# Minibinder design review: a bacterial PsbP C-terminal domain-containing protein

The target is a bacterial PsbP C-terminal domain-containing protein, and the sequence here may be one domain of it. Its site combines hydrophobic side chains from helices, strands and loops with several charged and polar groups.

Target sequence: MRISTTSKLFLSILLLLASFSAAQAQTQFTERKGGHSYSMEIPSYMVKTYELNDVASLQYFNKNKEAYAIVIEDSKDELETKGLLFENATEFLDNFATDYKKDEKRRKLSKTKAFESNGNQVAQNEVKWTDEDGDFFMLLTVVETKTHFYKVICWTIAANAPQLKEDFKHLSASIKD

The starting design is a 76-residue minibinder: GMKEDLIALLEFHKEVAKIKEKEEFKKAYKEASEKLEAFVKEYLPEVEKSPKEIKDKYEELKEVFIKLWNHYFIIR

Here is the predicted structure of the unmutated complex.
């Protein structure tokens, strides 16, 4: 059975339409400065705020998507003045993530994974929980540079996590200082 | 001296760990952090030359402080 020229053209158009639709769903990112000396890529749909966390040096959100991101930086030199030394990004992340939301309903902490991004060591895991406000998803990331540990904390409601998770991963791994 | 200051600082950190109210905790945490920095600056070499009992108590102080520090940065 031979496929006609018209059928081949129709199949090609369907493949192009599917590719075009996938490309139009791709998130645009904007480079944003944080603290004194770092930058990262933030989804362009997020806007700056100061209302999320008192100590974060970068805070962005989108209310319609219920997408929130903060960065808390810790200088290794300043940690040393308190006698605090961490061996790597994984130790740093596990140290703070273990107790986070641990008393909430259906709280789950994923296994920590480690990888490299932009020449930096990265540790990352996920926390899910339920509270009086609903079901939540959080991506926890530590980026370790030569001088700092950066805690990159992204969260959303559970219903939105499938649509936002890849954006959160991109922004969380994008730190340069 | 160092031993008396270490014991007092450990007890202070343990009391800060009991604070439930967010703004009271934040204020006490800042005091605990400043006192730990001062203790480390003044006494760390002496602690490192001390008997195991003193070194163990200093490690306990650091463990308690780390819990305070994580709570301070995680609370909303």
């Amino acid at each position: 059975m031979r496929i006609s020229t018209t059928s081949k053209l129709f199949l090609s158009i369907l493949l192009l339409l599917a590719s075009f639709s996938a490309a139009q769903a791709q998130t645009q990112f904007t480079e944003r400065k944080g603290g004194h000396s770092y930058s990262m890529e933030i989804p362009s749909y997020m806007v700056k705020t100061y209302e999320l966390n008192d100590v974060a040096s970068l805070q962005y959100f989108n209310k319609n998507k219920e997408a929130y991101a903060i960065v808390i930086e810790d200088s290794k030199d300043e940690l040393e003045t308190k006698g605090l030394l961490f061996e790597n990004a994984t130790e740093f992340l596990d140290n703070f993530a273990t107790d986070y939301k641990k008393d909430e309903k259906r709280r789950k902490l994923s296994k920590t994974k480690a990888f490299e991004s932009n020449g930096n060591q990265v540790a990352q895991n996920e926390v899910k929980w339920t509270d009086e406000d609903g079901d939540f998803f959080m991506l926890l990331t530590v980026v370790e540079t030569k001088t700092h540990f950066y805690k990159v904390i992204c969260w959303t409601i559970a219903a939105n996590a499938p649509q936002l998770k890849e954006d959160f991963k991109h922004l969380s791994a994008s730190i340069k200082d | 001296g160092m031993k008396e200051d270490l014991i007092a600082l450990l007890e202070f950190h343990k009391e800060v760990a009991k604070i439930k109210e967010k703004e009271e905790f934040k204020k006490a945490y800042k005091e605990a952090s400043e006192k730990l920095e001062a203790f480390v600056k003044e006494y760390l070499p002496e602690v490192e030359k001390s008997p195991k009992e003193i070194k163990d108590k200093y490690e306990e102080l650091k463990e308690v402080f780390i819990k305070l520090w994580n709570h301070y940065f995680i609370i909303r």

One side of the site is a target helix and loop carrying Leu79, Thr81, Lys82, Leu84 and Phe86. Another helix supplies Asn95, Phe96 and Tyr100, strands supply Ile72, Asp74, Lys151 and Ile153, and a loop runs from Glu51 to Val55. The binder meets this surface with its second and third helices and its C-terminal tail.

All structures and effects described here are predictions, and none rests on a binding measurement. Each design is made from and compared with the working design, the highest ranked so far, which at first is the starting design.

## The third helix and tail

The first design combines S33M and N70H. Binder Ser33 only grazes target Lys82, while binder Asn70 hydrogen-bonds to the backbone of target Asn95 and rests against Phe96. The design ranks about the same, and neither change is kept. Met33 lies against target Lys82, His70 still bonds to Asn95 and contacts Phe96, and binder Lys22 gains a salt bridge to target Asp54. The added contacts bring no clear benefit.

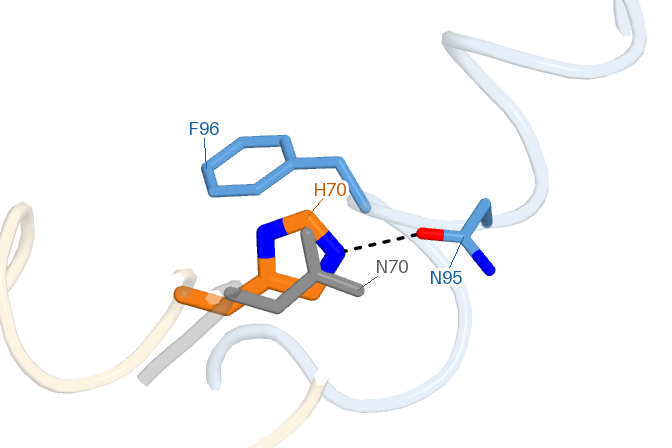
N70H beside target Asn95 and Phe96, with the old side chain in gray, the new one in orange and target residues in blue. Throughout, dashed lines are the polar contacts of just the one model drawn; only those that persist from model to model count as bonds in the text.

Next come F65L, I66V and R76K. Binder Phe65 rests on target Lys82 and Leu84, binder Ile66 also meets Leu84, and binder Arg76 sits near the like charge of target Lys101. This design ranks far lower, and the binder cannot be placed on the target with confidence. Shrinking both neighbors of Leu84 plausibly loosens the hydrophobic fit, though the changes are not separated.

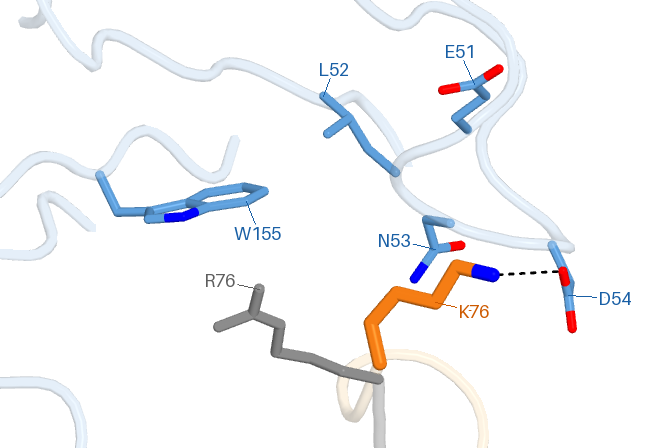
R76K shown with target Glu51, Leu52, Asn53, Asp54 and Trp155.

F65Q and R76Y again replace the binder ring on target Lys82 and Leu84 and the arginine near target Lys101. The result ranks lower. Gln65 makes only glancing contact, and Tyr76 finds no lasting partner. Any relief from charge repulsion seems outweighed by putting a polar amide where a hydrophobic ring fits.

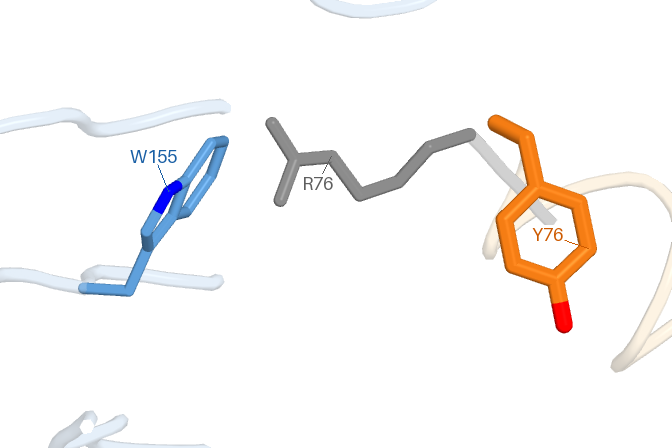
R76Y shown with target Trp155.

## Around target Thr81, Lys82 and Leu84

E37F, F65Y and Y72I change binder Glu37, which lies against target Thr81, Phe65 on target Lys82 and Leu84, and Tyr72 on target Val55. Together they rank lower. Phe37 and Tyr65 keep the old partners, and binder Phe73 gains contact with target Lys151, but Ile72 of the binder no longer reaches Val55. That loss is a likely cost, and the added hydroxyl at position 65 may be another.

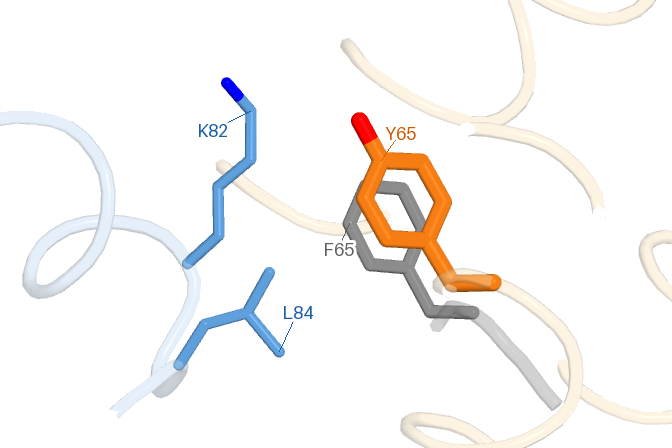
F65Y beside target Lys82 and Leu84.

Another design carries S33K, V40L and N70D. Binder Ser33 brushes target Lys82, Val40 sits against that lysine, and Asn70 engages the target's Asn95 backbone and Phe96. It ranks far lower, with no reliable model of the complex to explain why. Lys33 could repel Lys82, and aspartate, unlike asparagine or histidine, normally cannot donate a hydrogen bond to a backbone carbonyl.

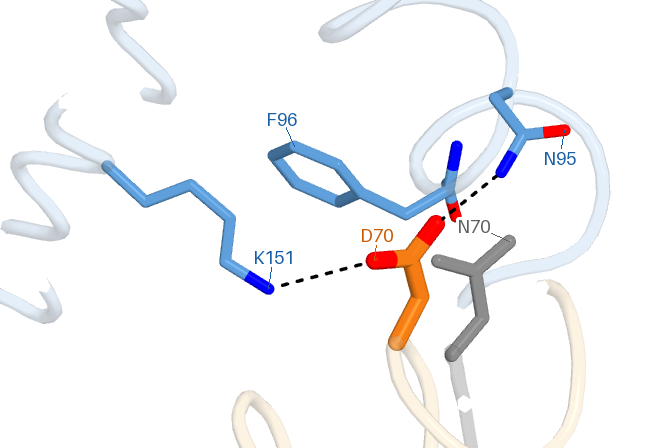
N70D with target Asn95, Phe96 and Lys151.

V40A and N70H alter the same binder valine on target Lys82 and the asparagine by target Asn95 and Phe96. The pair ranks lower. Ala40 still touches Lys82, while His70 hydrogen-bonds to Asn95 and lies against it and Phe96. Because N70H is tolerated alongside S33M, suspicion falls on alanine, which offers less hydrophobic surface than valine.

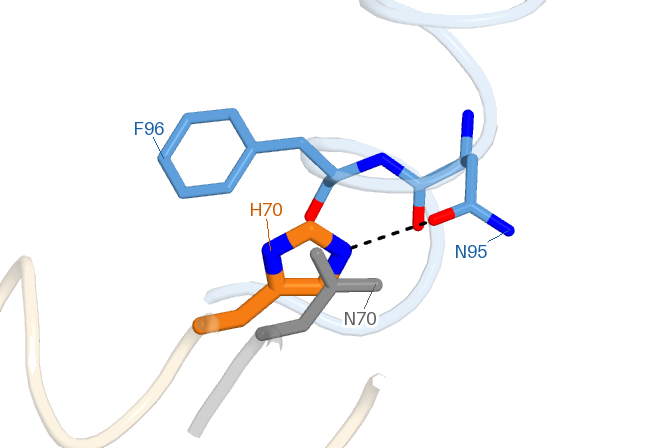
N70H next to target Asn95 and Phe96.

E37D shortens the binder side chain on target Thr81, and F65W enlarges the ring on target Lys82 and Leu84. The ranking is far lower, and the binder's placement is uncertain. Tryptophan may be too bulky here. Designs with leucine, glutamine, tyrosine or tryptophan at position 65 all rank lower, suggesting a close fit for phenylalanine, although each carries other changes. The starting design remains the working design.

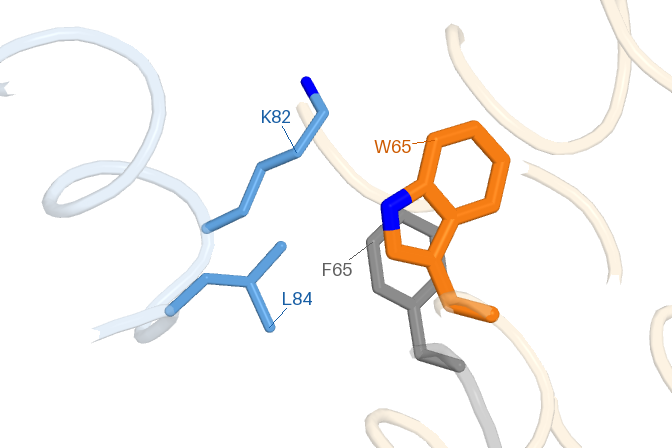
F65W with target Lys82 and Leu84.

## Target Tyr100 and the Asn53 loop

I74M and I75L sit where the binder's third helix becomes its tail. Ile74 contacts target Phe96 and Tyr100, and Ile75 scarcely reaches target Asn53. This design ranks far higher and becomes the working design.

Met74 keeps Tyr100 and reaches target Ile153, and the Leu75 backbone hydrogen-bonds to Asn53. Binder Arg76 bonds to the backbone of target Glu51, while binder Phe73 trades target Val55 for Phe96 and Lys151. Isoleucine branches next to the backbone and neither replacement does, which may let this end of the binder settle more closely. The credit belongs to the pair.

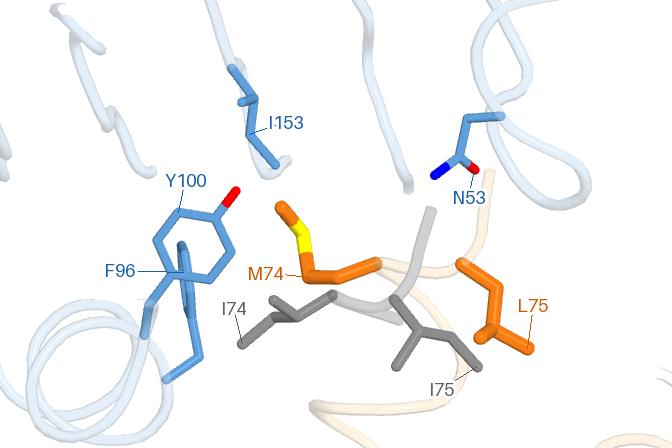
I74M and I75L with target Asn53, Phe96, Tyr100 and Ile153.

Y72I and M74F replace binder Tyr72 on target Val55 and Met74 on target Tyr100 and Ile153. The design ranks lower. Position 72 again loses Val55, Phe74 keeps only Tyr100, and the tail's hydrogen bonds to target Asn53 and Glu51 disappear. A rigid ring may be unable to follow methionine's path to Ile153, though Y72I could account for some of the drop.

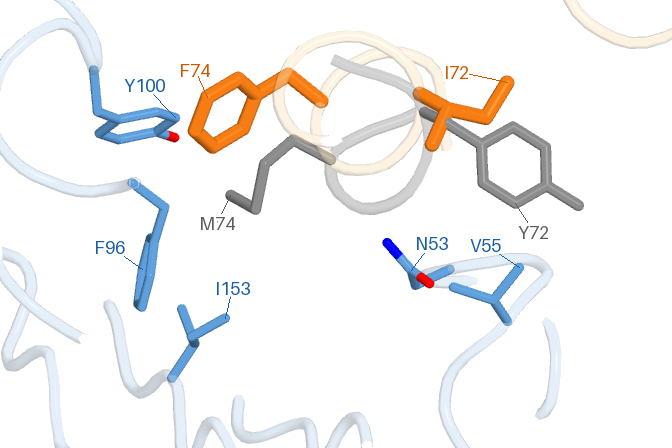
M74F and Y72I with target Asn53, Val55, Phe96, Tyr100 and Ile153.

## The hydrophobic center and its edges

E34D changes a binder residue with no stable target partner, and W69M replaces a tryptophan that spans target Asp74, Leu79, Leu84, Phe86 and Phe92. The ranking is essentially unchanged, so the working design stays. Met69 covers only Leu79 and Leu84. Binder Phe73 shifts from target Phe96 to Asp74, and binder Met74 picks up Phe96. The large ring appears dispensable, perhaps because its neighbors adjust.

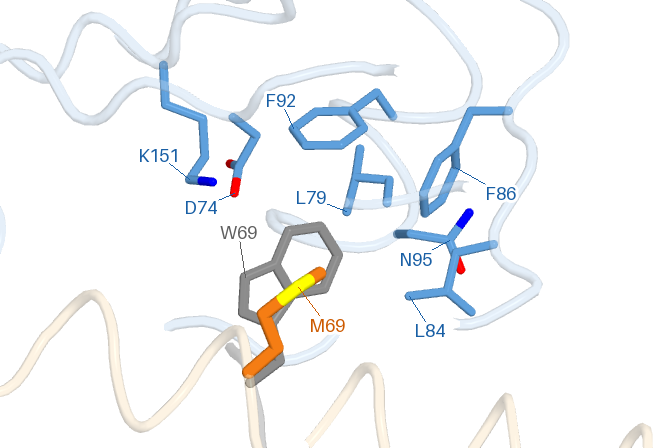
W69M among target Asp74, Leu79, Leu84, Phe86 and Phe92.

K22N, I66S and K67E come together. Binder Lys22 forms a salt bridge with target Asp54, Ile66 lies on target Leu84, and Lys67 has no consistent contact. This combination ranks far lower and yields no dependable bound arrangement. Removing both a charge pair and a hydrophobic contact is a plausible cause.

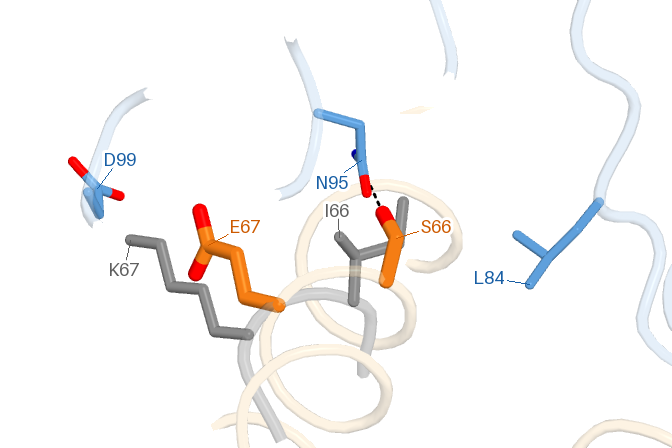
I66S and K67E with target Leu84, Asn95 and Asp99.

The next changes are W69Y, F73G and R76H. Binder Trp69 covers the patch around target Leu79, Phe73 contacts target Ile72, Phe96 and Lys151, and Arg76 bonds to the target's Glu51 backbone. The design ranks lower. Tyr69 touches Leu79 and hydrogen-bonds to target Asp74, and binder Asn70 adds a bond to target Asn95. However, Gly73 retains only a backbone bond to target Asn53, and His76 merely skims target Leu52. Glycine removes side-chain contact and tends to destabilize helices, which may outweigh the new bonds.

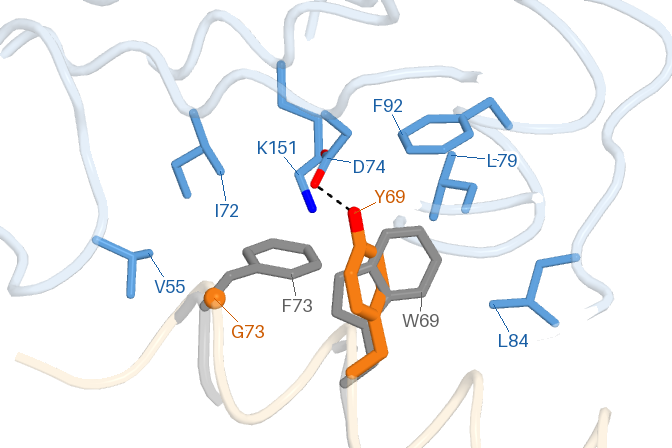
W69Y and F73G with target Val55, Ile72, Asp74, Leu79 and Lys151.

V40Y, N70L and M74K span the interface. Binder Val40 nestles against target Thr81, Lys82 and Gly83, Asn70 meets target Asn95 and Phe96, and Met74 meets target Tyr100 and Ile153. A far lower ranking follows, without a trustworthy placement. Any of the changes could contribute: tyrosine may crowd the target backbone, leucine cannot make a side-chain hydrogen bond, and lysine brings charge to a hydrophobic patch.

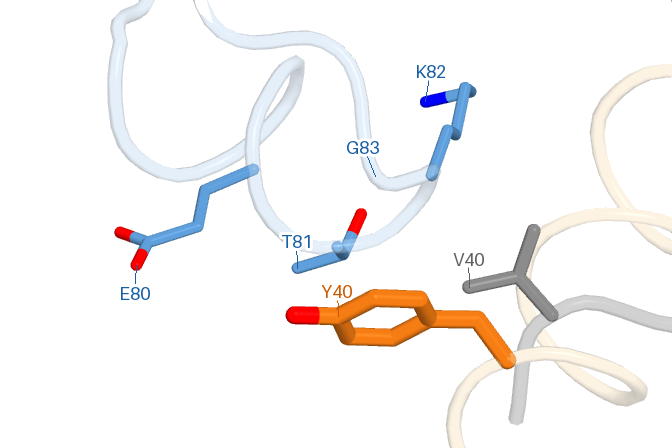
V40Y beside target Glu80, Thr81, Lys82 and Gly83.

K22Y, I66T and M74I replace the binder lysine paired with target Asp54, the isoleucine on target Leu84, and the methionine on target Tyr100 and Ile153. This design ranks far lower. Tyr22 and Thr66 make only faint contacts, and Ile74 returns to target Phe96 and Tyr100 without reaching Ile153. Binder Phe73 slips back to target Val55, and Arg76 loses target Glu51, although binder Asn70 gains a bond to target Asn95. This return toward the starting arrangement, with Leu75 still present, suggests a role for methionine, but the other losses may matter as much.

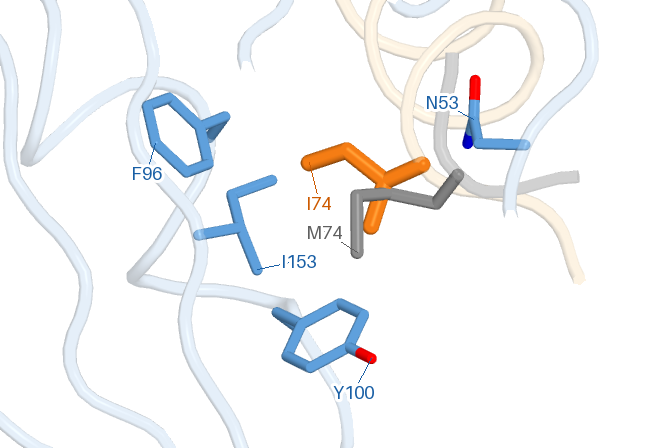
M74I with target Asn53, Phe96, Tyr100 and Ile153.

## The target strands and the Lys82 helix

L36I, Y58F and F73E form the next design. Binder Leu36 leans on target Lys82, Tyr58 grazes target Gly83, and Phe73 lies against target Ile72, Phe96 and Lys151. It ranks higher, and all three changes enter the working design.

Ile36 keeps Lys82, while Phe58 makes no persistent contact. Glu73 retains target Ile72 and the backbone bond to Asn53, and forms a salt bridge with Lys151 despite the nearby negative charge of target Asp74. Binder Met74 takes over Phe96, and Leu75 adds a backbone-to-backbone bond with target Asp54. The salt bridge is a likely contributor, though no design isolates it.

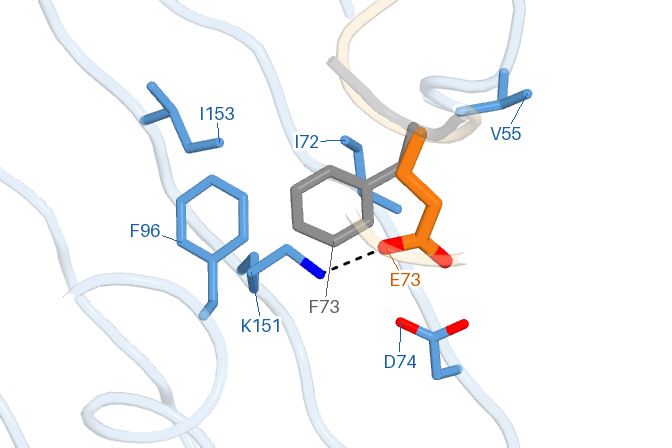
F73E with target Val55, Ile72, Asp74, Phe96, Lys151 and Ile153.

I36L, E37R and W69M change binder Ile36 on target Lys82, Glu37 on target Thr81, and Trp69 on the patch around target Leu79. The result ranks higher and becomes the working design.

Leu36 stays on Lys82. Arg37 forms a salt bridge with target Glu78, hydrogen-bonds to Thr81 and lies along Lys82 despite their like charges. Met69 contacts Leu79, binder Ser33 bonds to Lys82, and binder Ile66 reaches target Phe86. Since W69M makes little difference when paired with E34D, and position 36 keeps its partner, arginine is the most plausible source of the gain, though it is never changed alone.

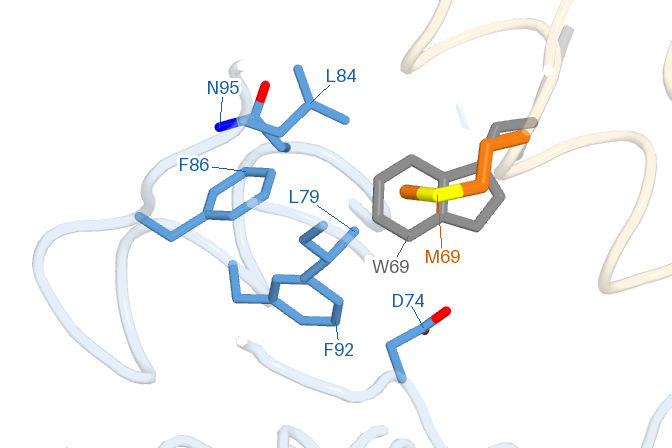
W69M with target Asp74, Leu79, Leu84, Phe86, Phe92 and Asn95.

## The whole interface

This last design is the best overall. It ranks far higher than the start, has a confidently predicted interface, and carries E37R, Y58F, W69M, F73E, I74M and I75L.

Final sequence: GMKEDLIALLEFHKEVAKIKEKEEFKKAYKEASEKLRAFVKEYLPEVEKSPKEIKDKFEELKEVFIKLMNHYEMLR

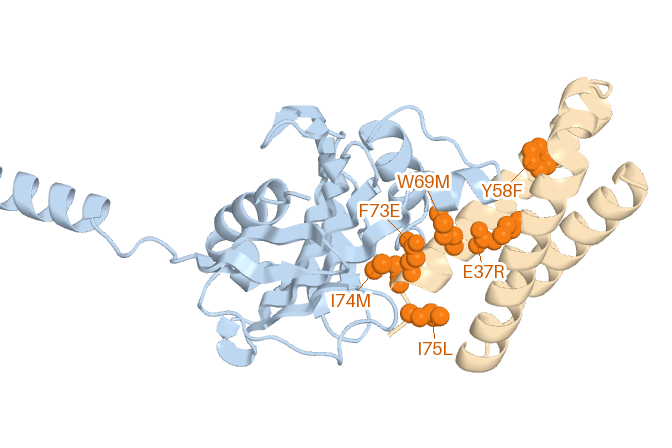
The final complex, with the target in pale blue, the binder in pale orange and the side chains that differ from the start as orange spheres.

The predictions favor closely fitted hydrophobic side chains across the site. Binder Val40, Phe65 and Ile66 cover the target stretch from Thr81 to Phe86, and Tyr72 covers target Val55. Flexible Met74 reaches target Phe96, Tyr100 and Ile153, while Leu75 offers its backbone to the target's Asn53 and Asp54. Binder position 69 accepts methionine or tryptophan. Position 70 appears to tolerate asparagine or histidine, although the final model shows only its contact with target Phe96.

They also favor complementary charges: binder Lys22 and Lys26 by target Asp54, Arg37 by target Glu78, and Glu73 by target Lys151. A nearby like charge seems acceptable when an opposite one is within reach.

The changes to avoid are inferred from designs with several at once. They include making binder Val40 larger or smaller, replacing Phe65, making Ile66 smaller or polar, and removing the charge of Lys22 or the ring of Tyr72. Designs also rank lower with aspartate or leucine at position 70, glycine at 73, or isoleucine, phenylalanine or lysine in place of Met74.